# Design review: an antibody Fv against cadherin-related family member 3

The surface covered by this antibody Fv lay on a cadherin domain of human cadherin-related family member 3. It combined short stretches of strand with loops rich in asparagine and glycine, and was largely polar, with a few basic and hydrophobic side chains.

Target sequence: TPNSYFLALPVDLKVGTNIQNFKLTCTDLDSSPRSFRYSIGPGNVNNHFTFSPNAGSNVTRLLLTSRFDYAGGFDKIWDYKLLVYVTDDNLMSDRKKAEALVETGTVTLSIKVIPHPTTIITTTPRPRV

Starting design: VH: QVQLQESGPGLVKPSETLSLTCTVSGFSIDDYLWHWVRQAPGKGLEWLGVITYEGFINYNTPFTSRLTISVDTSKNQFSLKLSSVTAADTAVYYCARTEDTYFDHWGQGTLVTVSS VL: EIVLTQSPDFQSVTPKEKVTITCRASQSNQGGSHWYQQKPDQSPKLLIKHRSTLDSGIPSRFSGSGSGTDFTLTINSLEAEDAATYYCQQKKDSPQTFGQGTKLEIK

All structures and outcomes here are computed predictions, and none was measured in a laboratory. Residues are numbered sequentially along each chain, without an antibody numbering scheme. Binder residues are marked heavy or light. Each mutant was made from, and compared with, the best design up to that point, called the reference.

## 1. Heavy D31E/T52W

Heavy Asp31 in CDR-H1 formed a salt bridge with target Arg67, and heavy Thr52 in CDR-H2 rested against target Gly16. Replacing both was predicted to weaken binding greatly.

The mutant could not be placed reliably on the target. Tryptophan may have been too bulky for a site so near the target backbone, but its effect was not separated from that of the longer acid.

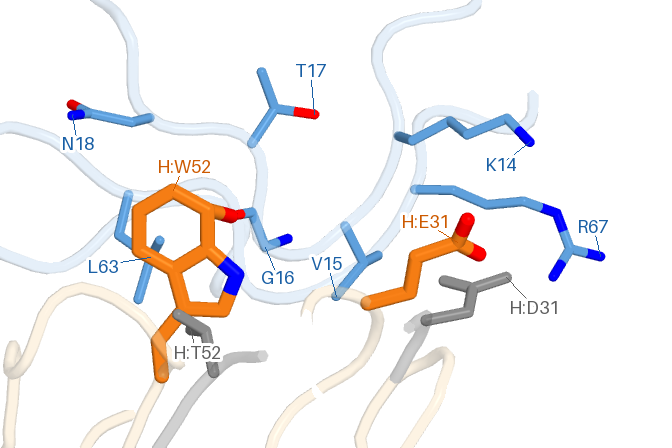
Heavy D31E/T52W near target Gly16 and Arg67, with old side chains in gray, new ones in orange and target residues in blue. Here and below, any dashes link polar atoms that lie close in one sampled model; the text follows the consensus of the predictions, so the two can differ.

## 2. Heavy I57V

Heavy Ile57 in CDR-H2 used its backbone to hydrogen-bond with target Ser52. Shortening it to valine probably weakened predicted binding, and the reference stayed.

No dependable binding geometry emerged. Valine offers the same backbone groups, so the original contact did not explain the result.

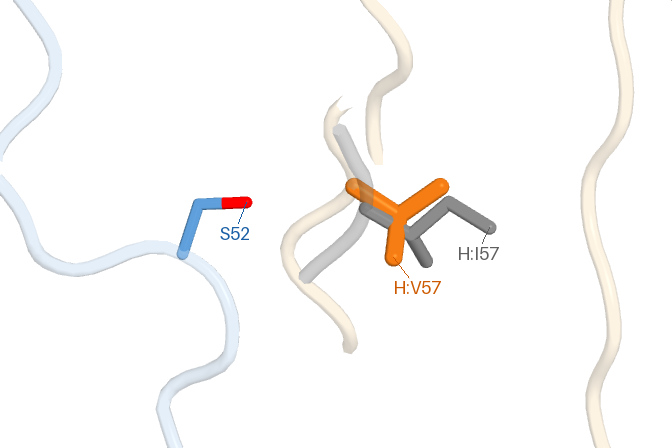
Heavy I57V beside target Ser52.

## 3. Heavy N58Y

Heavy Asn58 in CDR-H2 hydrogen-bonded to the backbone of target Phe51 and Asn54, and lay against Ser52 and Asn54. The tyrosine mutant came out far behind in the prediction.

Its position on the target was uncertain. A large ring probably could not reproduce the bonds that a compact amide made so close to the target's main chain.

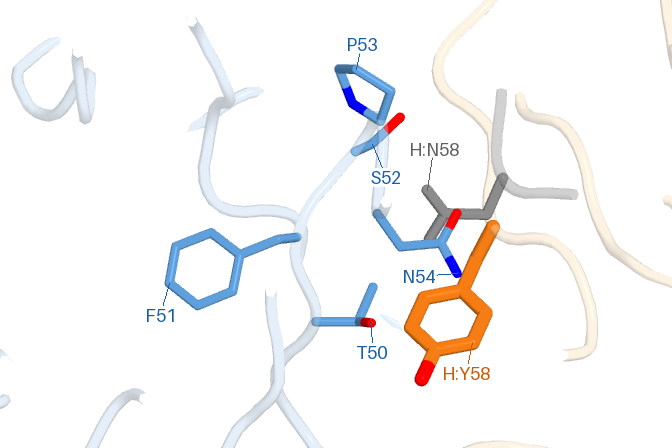
Heavy N58Y beside target Thr50 through Asn54.

## 4. Heavy T52V/light D93N

Heavy Thr52 touched target Gly16, while light Asp93 in CDR-L3 lay against target Ile40 and hydrogen-bonded to its backbone. With both replaced, the modelled interface deteriorated sharply.

No trustworthy arrangement was found. Both replacements roughly preserved size, which suggested that the lost hydroxyl, the lost charge or both mattered.

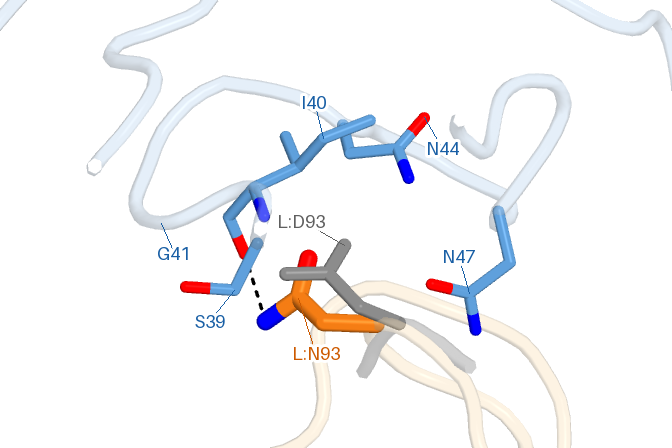
Light D93N near target Ser39, Ile40 and Asn47.

## 5. Light G32P

Light Gly32 in CDR-L1 had no consistent contact with the target. Proline was predicted to strengthen binding, and this mutant became the reference.

The proline only grazed target Asn46. Elsewhere, heavy Glu99 gained a backbone-to-backbone hydrogen bond with target Arg67, and light Lys91 gained a bond to target Thr65. Heavy Asp100 lost its packing against target Ser66 and its bond to the Arg67 backbone. Proline restricts a backbone that glycine leaves flexible, so the benefit may have come indirectly, through loop shape.

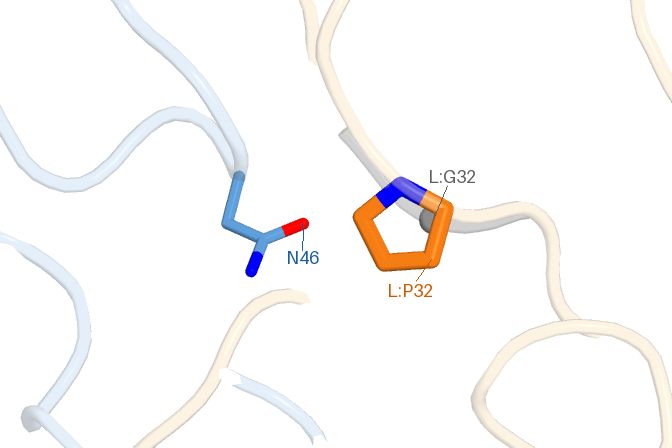
Light G32P beside target Asn46.

## 6. Light K91N

Light Lys91 in CDR-L3 hydrogen-bonded to target Thr65 and, through its backbone, to target Asn47. Asparagine left predicted binding about the same and was not kept.

The new residue lay against and bonded to target Asn47, and the Fv shifted. Among other changes, heavy Asp31 traded packing against target Lys14 for a salt bridge, and heavy Phe56 exchanged contact with target Arg61 for Ser52. Gains and losses apparently balanced.

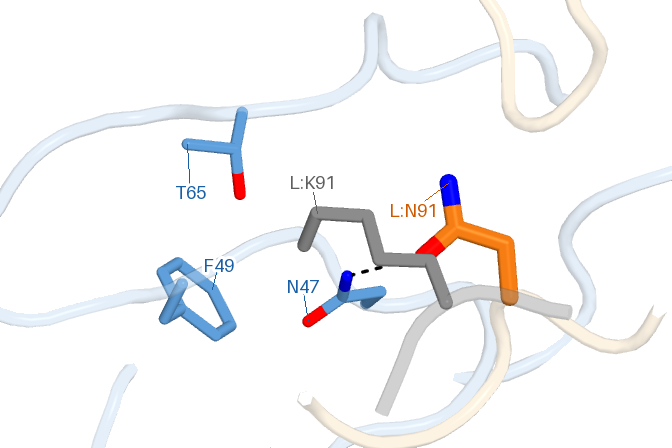
Light K91N among target Asn47, Phe49 and Thr65.

## 7. Heavy Y32V

Heavy Tyr32 in CDR-H1 made only glancing contact with target Val15. The valine mutant came out level in the prediction, leaving the reference in place.

Valine touched the same residue just as lightly. Nearby, heavy Thr52 gained a hydrogen bond to the target Gly16 backbone, while heavy Asp30 lost one to target Lys14. The aromatic ring seemed to contribute little at this marginal site.

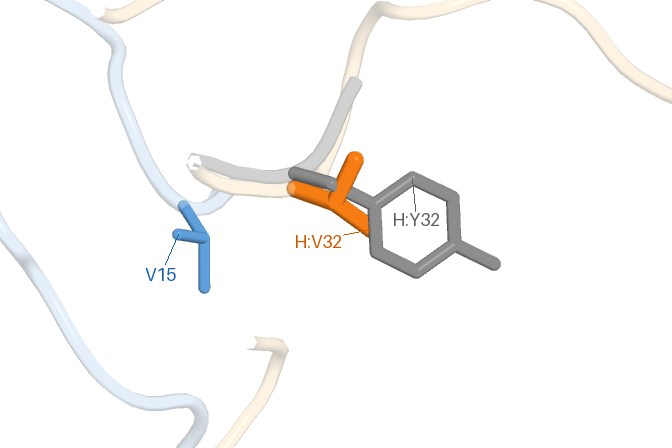
Heavy Y32V beside target Val15.

## 8. Heavy F56D/light Q30E

Heavy Phe56 in CDR-H2 lay across target Asn18, Arg61 and Leu63. Light Gln30 in CDR-L1 hydrogen-bonded to the backbone of target Gly41, Gly43 and Asn44, touched Pro42 and Asn44, and paired backbones with Asn46. The double replacement left the modelled interface about as good as before and was not adopted.

Heavy Asp56 bonded to target Asn18 but lacked the ring's packing. Light Glu30 kept the hydrogen bonds except that to target Gly41, and rested against Gly43, Asn44 and Val45. The result could have reflected either two neutral changes or opposing effects.

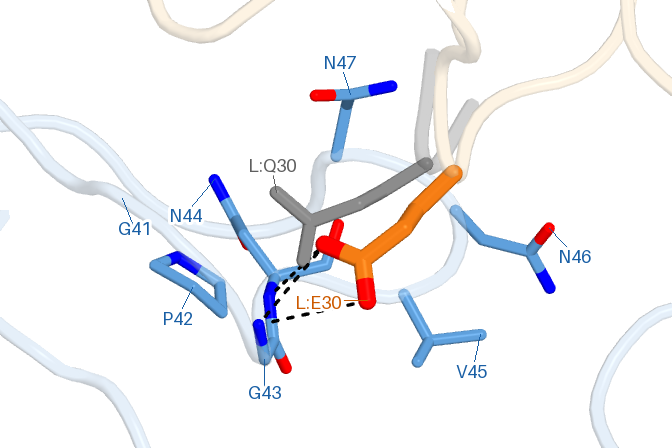
Light Q30E against the target loop from Gly41 to Asn47.

## 9. Light Q30E

Light Gln30, which bonded along the target loop from Gly41 to Asn46, was now replaced alone. The mutant came out ahead in the prediction and became the reference.

Glutamate again bonded to the backbone of target Gly43, Asn44 and Asn46, and lay against Gly43 through Val45. A carboxylate accepts hydrogen bonds well from backbone NH groups, which may have suited this loop. The comparison also implied that heavy F56D had cancelled this benefit in mutant 8.

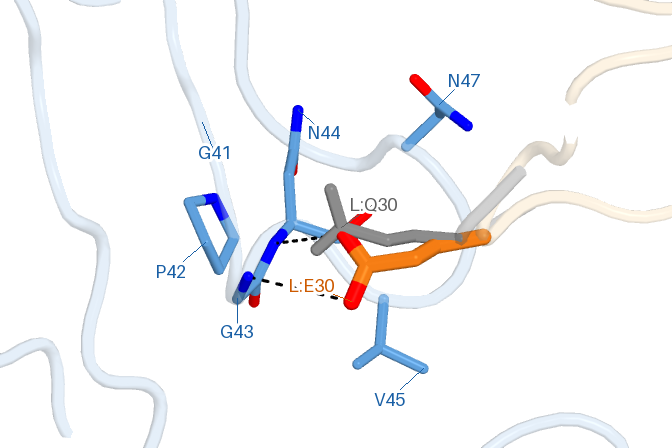
Light Q30E near target Gly43, Asn44 and Val45.

## 10. Heavy D100S/light P95Y

Heavy Asp100 in CDR-H3 only brushed target Thr65, Ser66 and Arg67, and light Pro95 in CDR-L3 had no persistent target contact. The modelled interface improved, and both replacements entered the reference.

Heavy Ser100 hydrogen-bonded to target Ser66, and light Tyr95 to target Asn54. Heavy Asp31 also gained a bond to the target Val15 backbone, and light Lys91 settled against target Asn47. Each new hydroxyl seemed to have found a polar partner, though neither replacement could be credited alone.

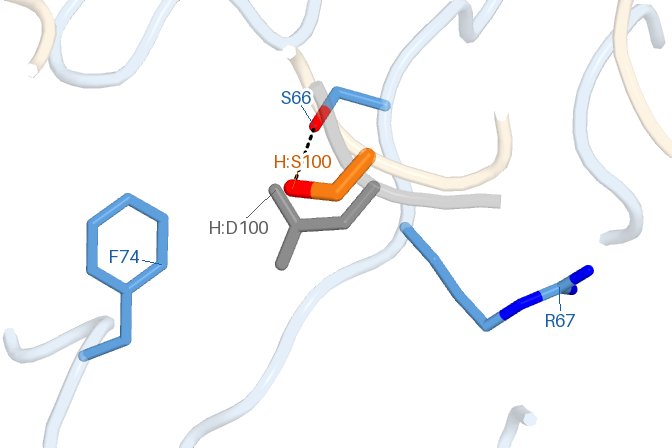
Heavy D100S near target Ser66, Arg67 and Phe74.

## 11. Light E30Y

Light Glu30 lay against target Pro42, Gly43 and Val45 and bonded to the backbone of Gly43, Asn44 and Asn46. The tyrosine mutant probably fell behind in the prediction and was set aside.

Tyrosine retained only the contact with target Val45 and the backbone pairing with Asn46. Losing the other bonds to the loop was the likely cost, despite a new contact between heavy Thr61 and target Arg95.

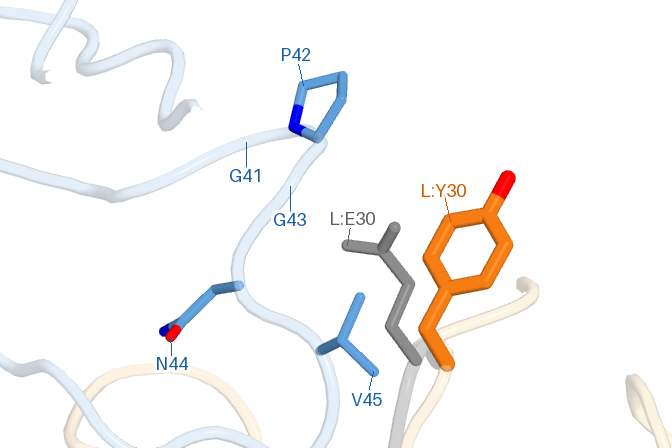
Light E30Y beside target Gly41 through Val45.

## 12. Heavy E99I

Heavy Glu99 in CDR-H3 held target Arg67 through a salt bridge, packing and a bond between backbones. Isoleucine was predicted to weaken binding and was not retained.

It preserved the packing and backbone bond and reached target Val15, but could not pair with a charge. Heavy Asp31 also lost its salt bridge to target Arg67 and its contacts with Lys14 and Val15. Extra hydrophobic contact apparently did not compensate for depriving the arginine of its acidic partners.

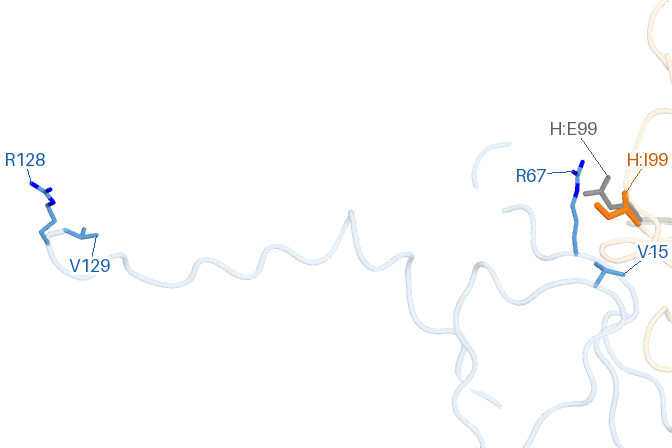
Heavy E99I near target Val15 and Arg67.

## 13. Heavy F56W/S100Y

Heavy Phe56 covered target Asn18, Ser52, Arg61 and Leu63, and heavy Ser100 bonded to target Ser66. When both were enlarged, the modelled interface deteriorated, so the reference stood.

Heavy Trp56 kept those contacts except target Arg61. Heavy Tyr100 leaned on target Arg67 and Asp69 without the Ser66 bond. Heavy Ile57 and Asn58 lost their respective hydrogen bonds to target Ser52 and Phe51. Added bulk at either site may have displaced CDR-H2 from that strand.

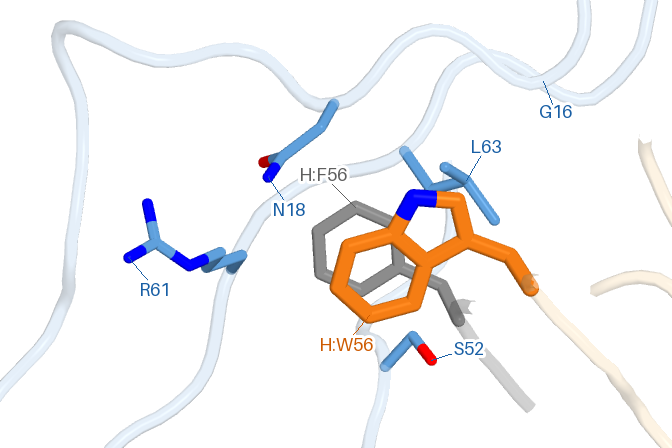
Heavy F56W among target Asn18, Ser52, Arg61 and Leu63.

## 14. Heavy E99D/S100T

These replacements shortened heavy Glu99, a salt-bridge partner of target Arg67, and added a methyl group to heavy Ser100, which bonded to target Ser66. The mutant came out slightly behind in the prediction and was dropped.

Heavy Asp99 maintained the interactions with target Arg67, but heavy Thr100 merely skimmed target Thr65 through Arg67. Light Tyr95 also lost its bond to target Asn54. The missing hydrogen bonds plausibly accounted for the small decline.

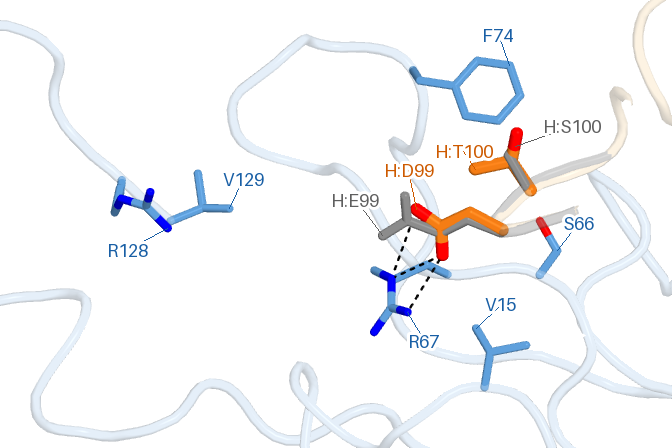
Heavy E99D/S100T near target Val15, Ser66, Arg67 and Phe74.

## 15. Heavy E99D

Heavy Glu99, paired with target Arg67, was shortened on its own. Predicted binding was essentially unchanged, and the reference kept glutamate.

Aspartate retained the salt bridge and backbone bond, though not the packing. Alongside the isoleucine result, this suggested that charge mattered more than length. It also pointed to heavy S100T as the likelier liability in mutant 14.

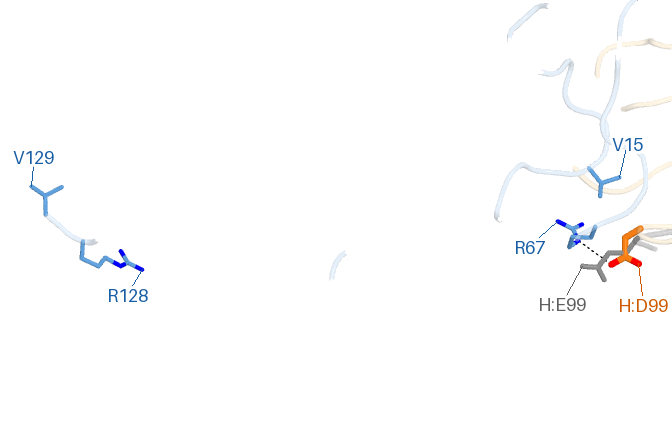
Heavy E99D near target Val15 and Arg67.

## 16. Heavy F56N/light S94F

Heavy Phe56 spanned target Asn18, Ser52, Arg61 and Leu63, while light Ser94 in CDR-L3 hydrogen-bonded to target Asn54. Together the replacements were predicted to weaken binding, and neither was kept.

Heavy Asn56 bonded to target Asn18 and Ser52 and touched Ser52 and Leu63. Light Phe94 exchanged the serine's bond for contact with target Thr50, Leu63 and Thr65. As in mutant 13, heavy Ile57 and Asn58 lost their bonds to target Ser52 and Phe51. That disturbance may have caused the decline, but could not be assigned to one replacement.

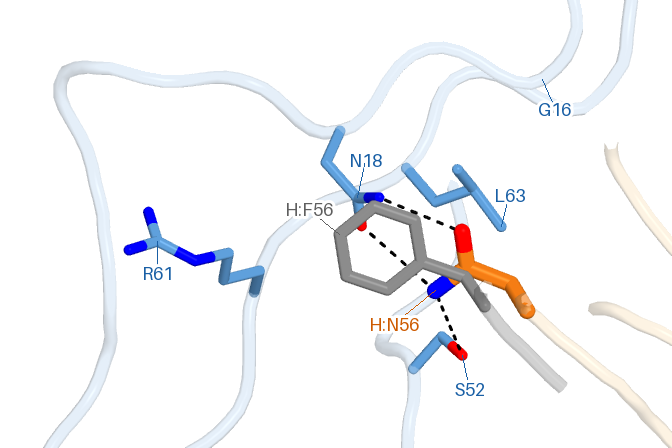
Heavy F56N among target Asn18, Ser52, Arg61 and Leu63.

## The final design and what the predictions favored

Mutant 10 was the best design overall, carrying heavy D100S and light Q30E/G32P/P95Y. It came out far ahead of the start in the prediction, with a confidently modelled interface.

Final design: VH: QVQLQESGPGLVKPSETLSLTCTVSGFSIDDYLWHWVRQAPGKGLEWLGVITYEGFINYNTPFTSRLTISVDTSKNQFSLKLSSVTAADTAVYYCARTESTYFDHWGQGTLVTVSS VL: EIVLTQSPDFQSVTPKEKVTITCRASQSNEGPSHWYQQKPDQSPKLLIKHRSTLDSGIPSRFSGSGSGTDFTLTINSLEAEDAATYYCQQKKDSYQTFGQGTKLEIK

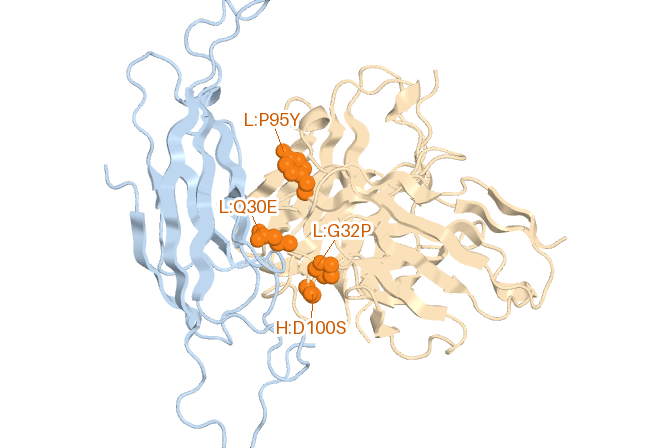
The whole final complex, with the target in pale blue, the binder in pale orange and side chains that differ from the start as orange spheres.

The predictions favored acidic side chains at two sites. Glutamate at light 30 best suited the target backbone around Gly43 and Asn44, and either acid at heavy 99 suited target Arg67, which heavy Asp31 also engaged. Along target Phe51 to Asn54, they favored leaving heavy Phe56, Ile57 and Asn58 intact, with a moderately sized ring for packing and a compact amide for hydrogen bonding.

They also favored proline at light 32 and, tested as a pair, serine at heavy 100 with tyrosine at light 95. Heavy Thr52, light Asp93 and light Ser94 appeared worth preserving, although they were changed only in double mutants. Heavy 32 and light 91 each tolerated the one replacement tried.

The changes to avoid, by these predictions, were removing the charge at heavy 99, making heavy 56 acidic, and putting large aromatic rings where small polar residues already met the target.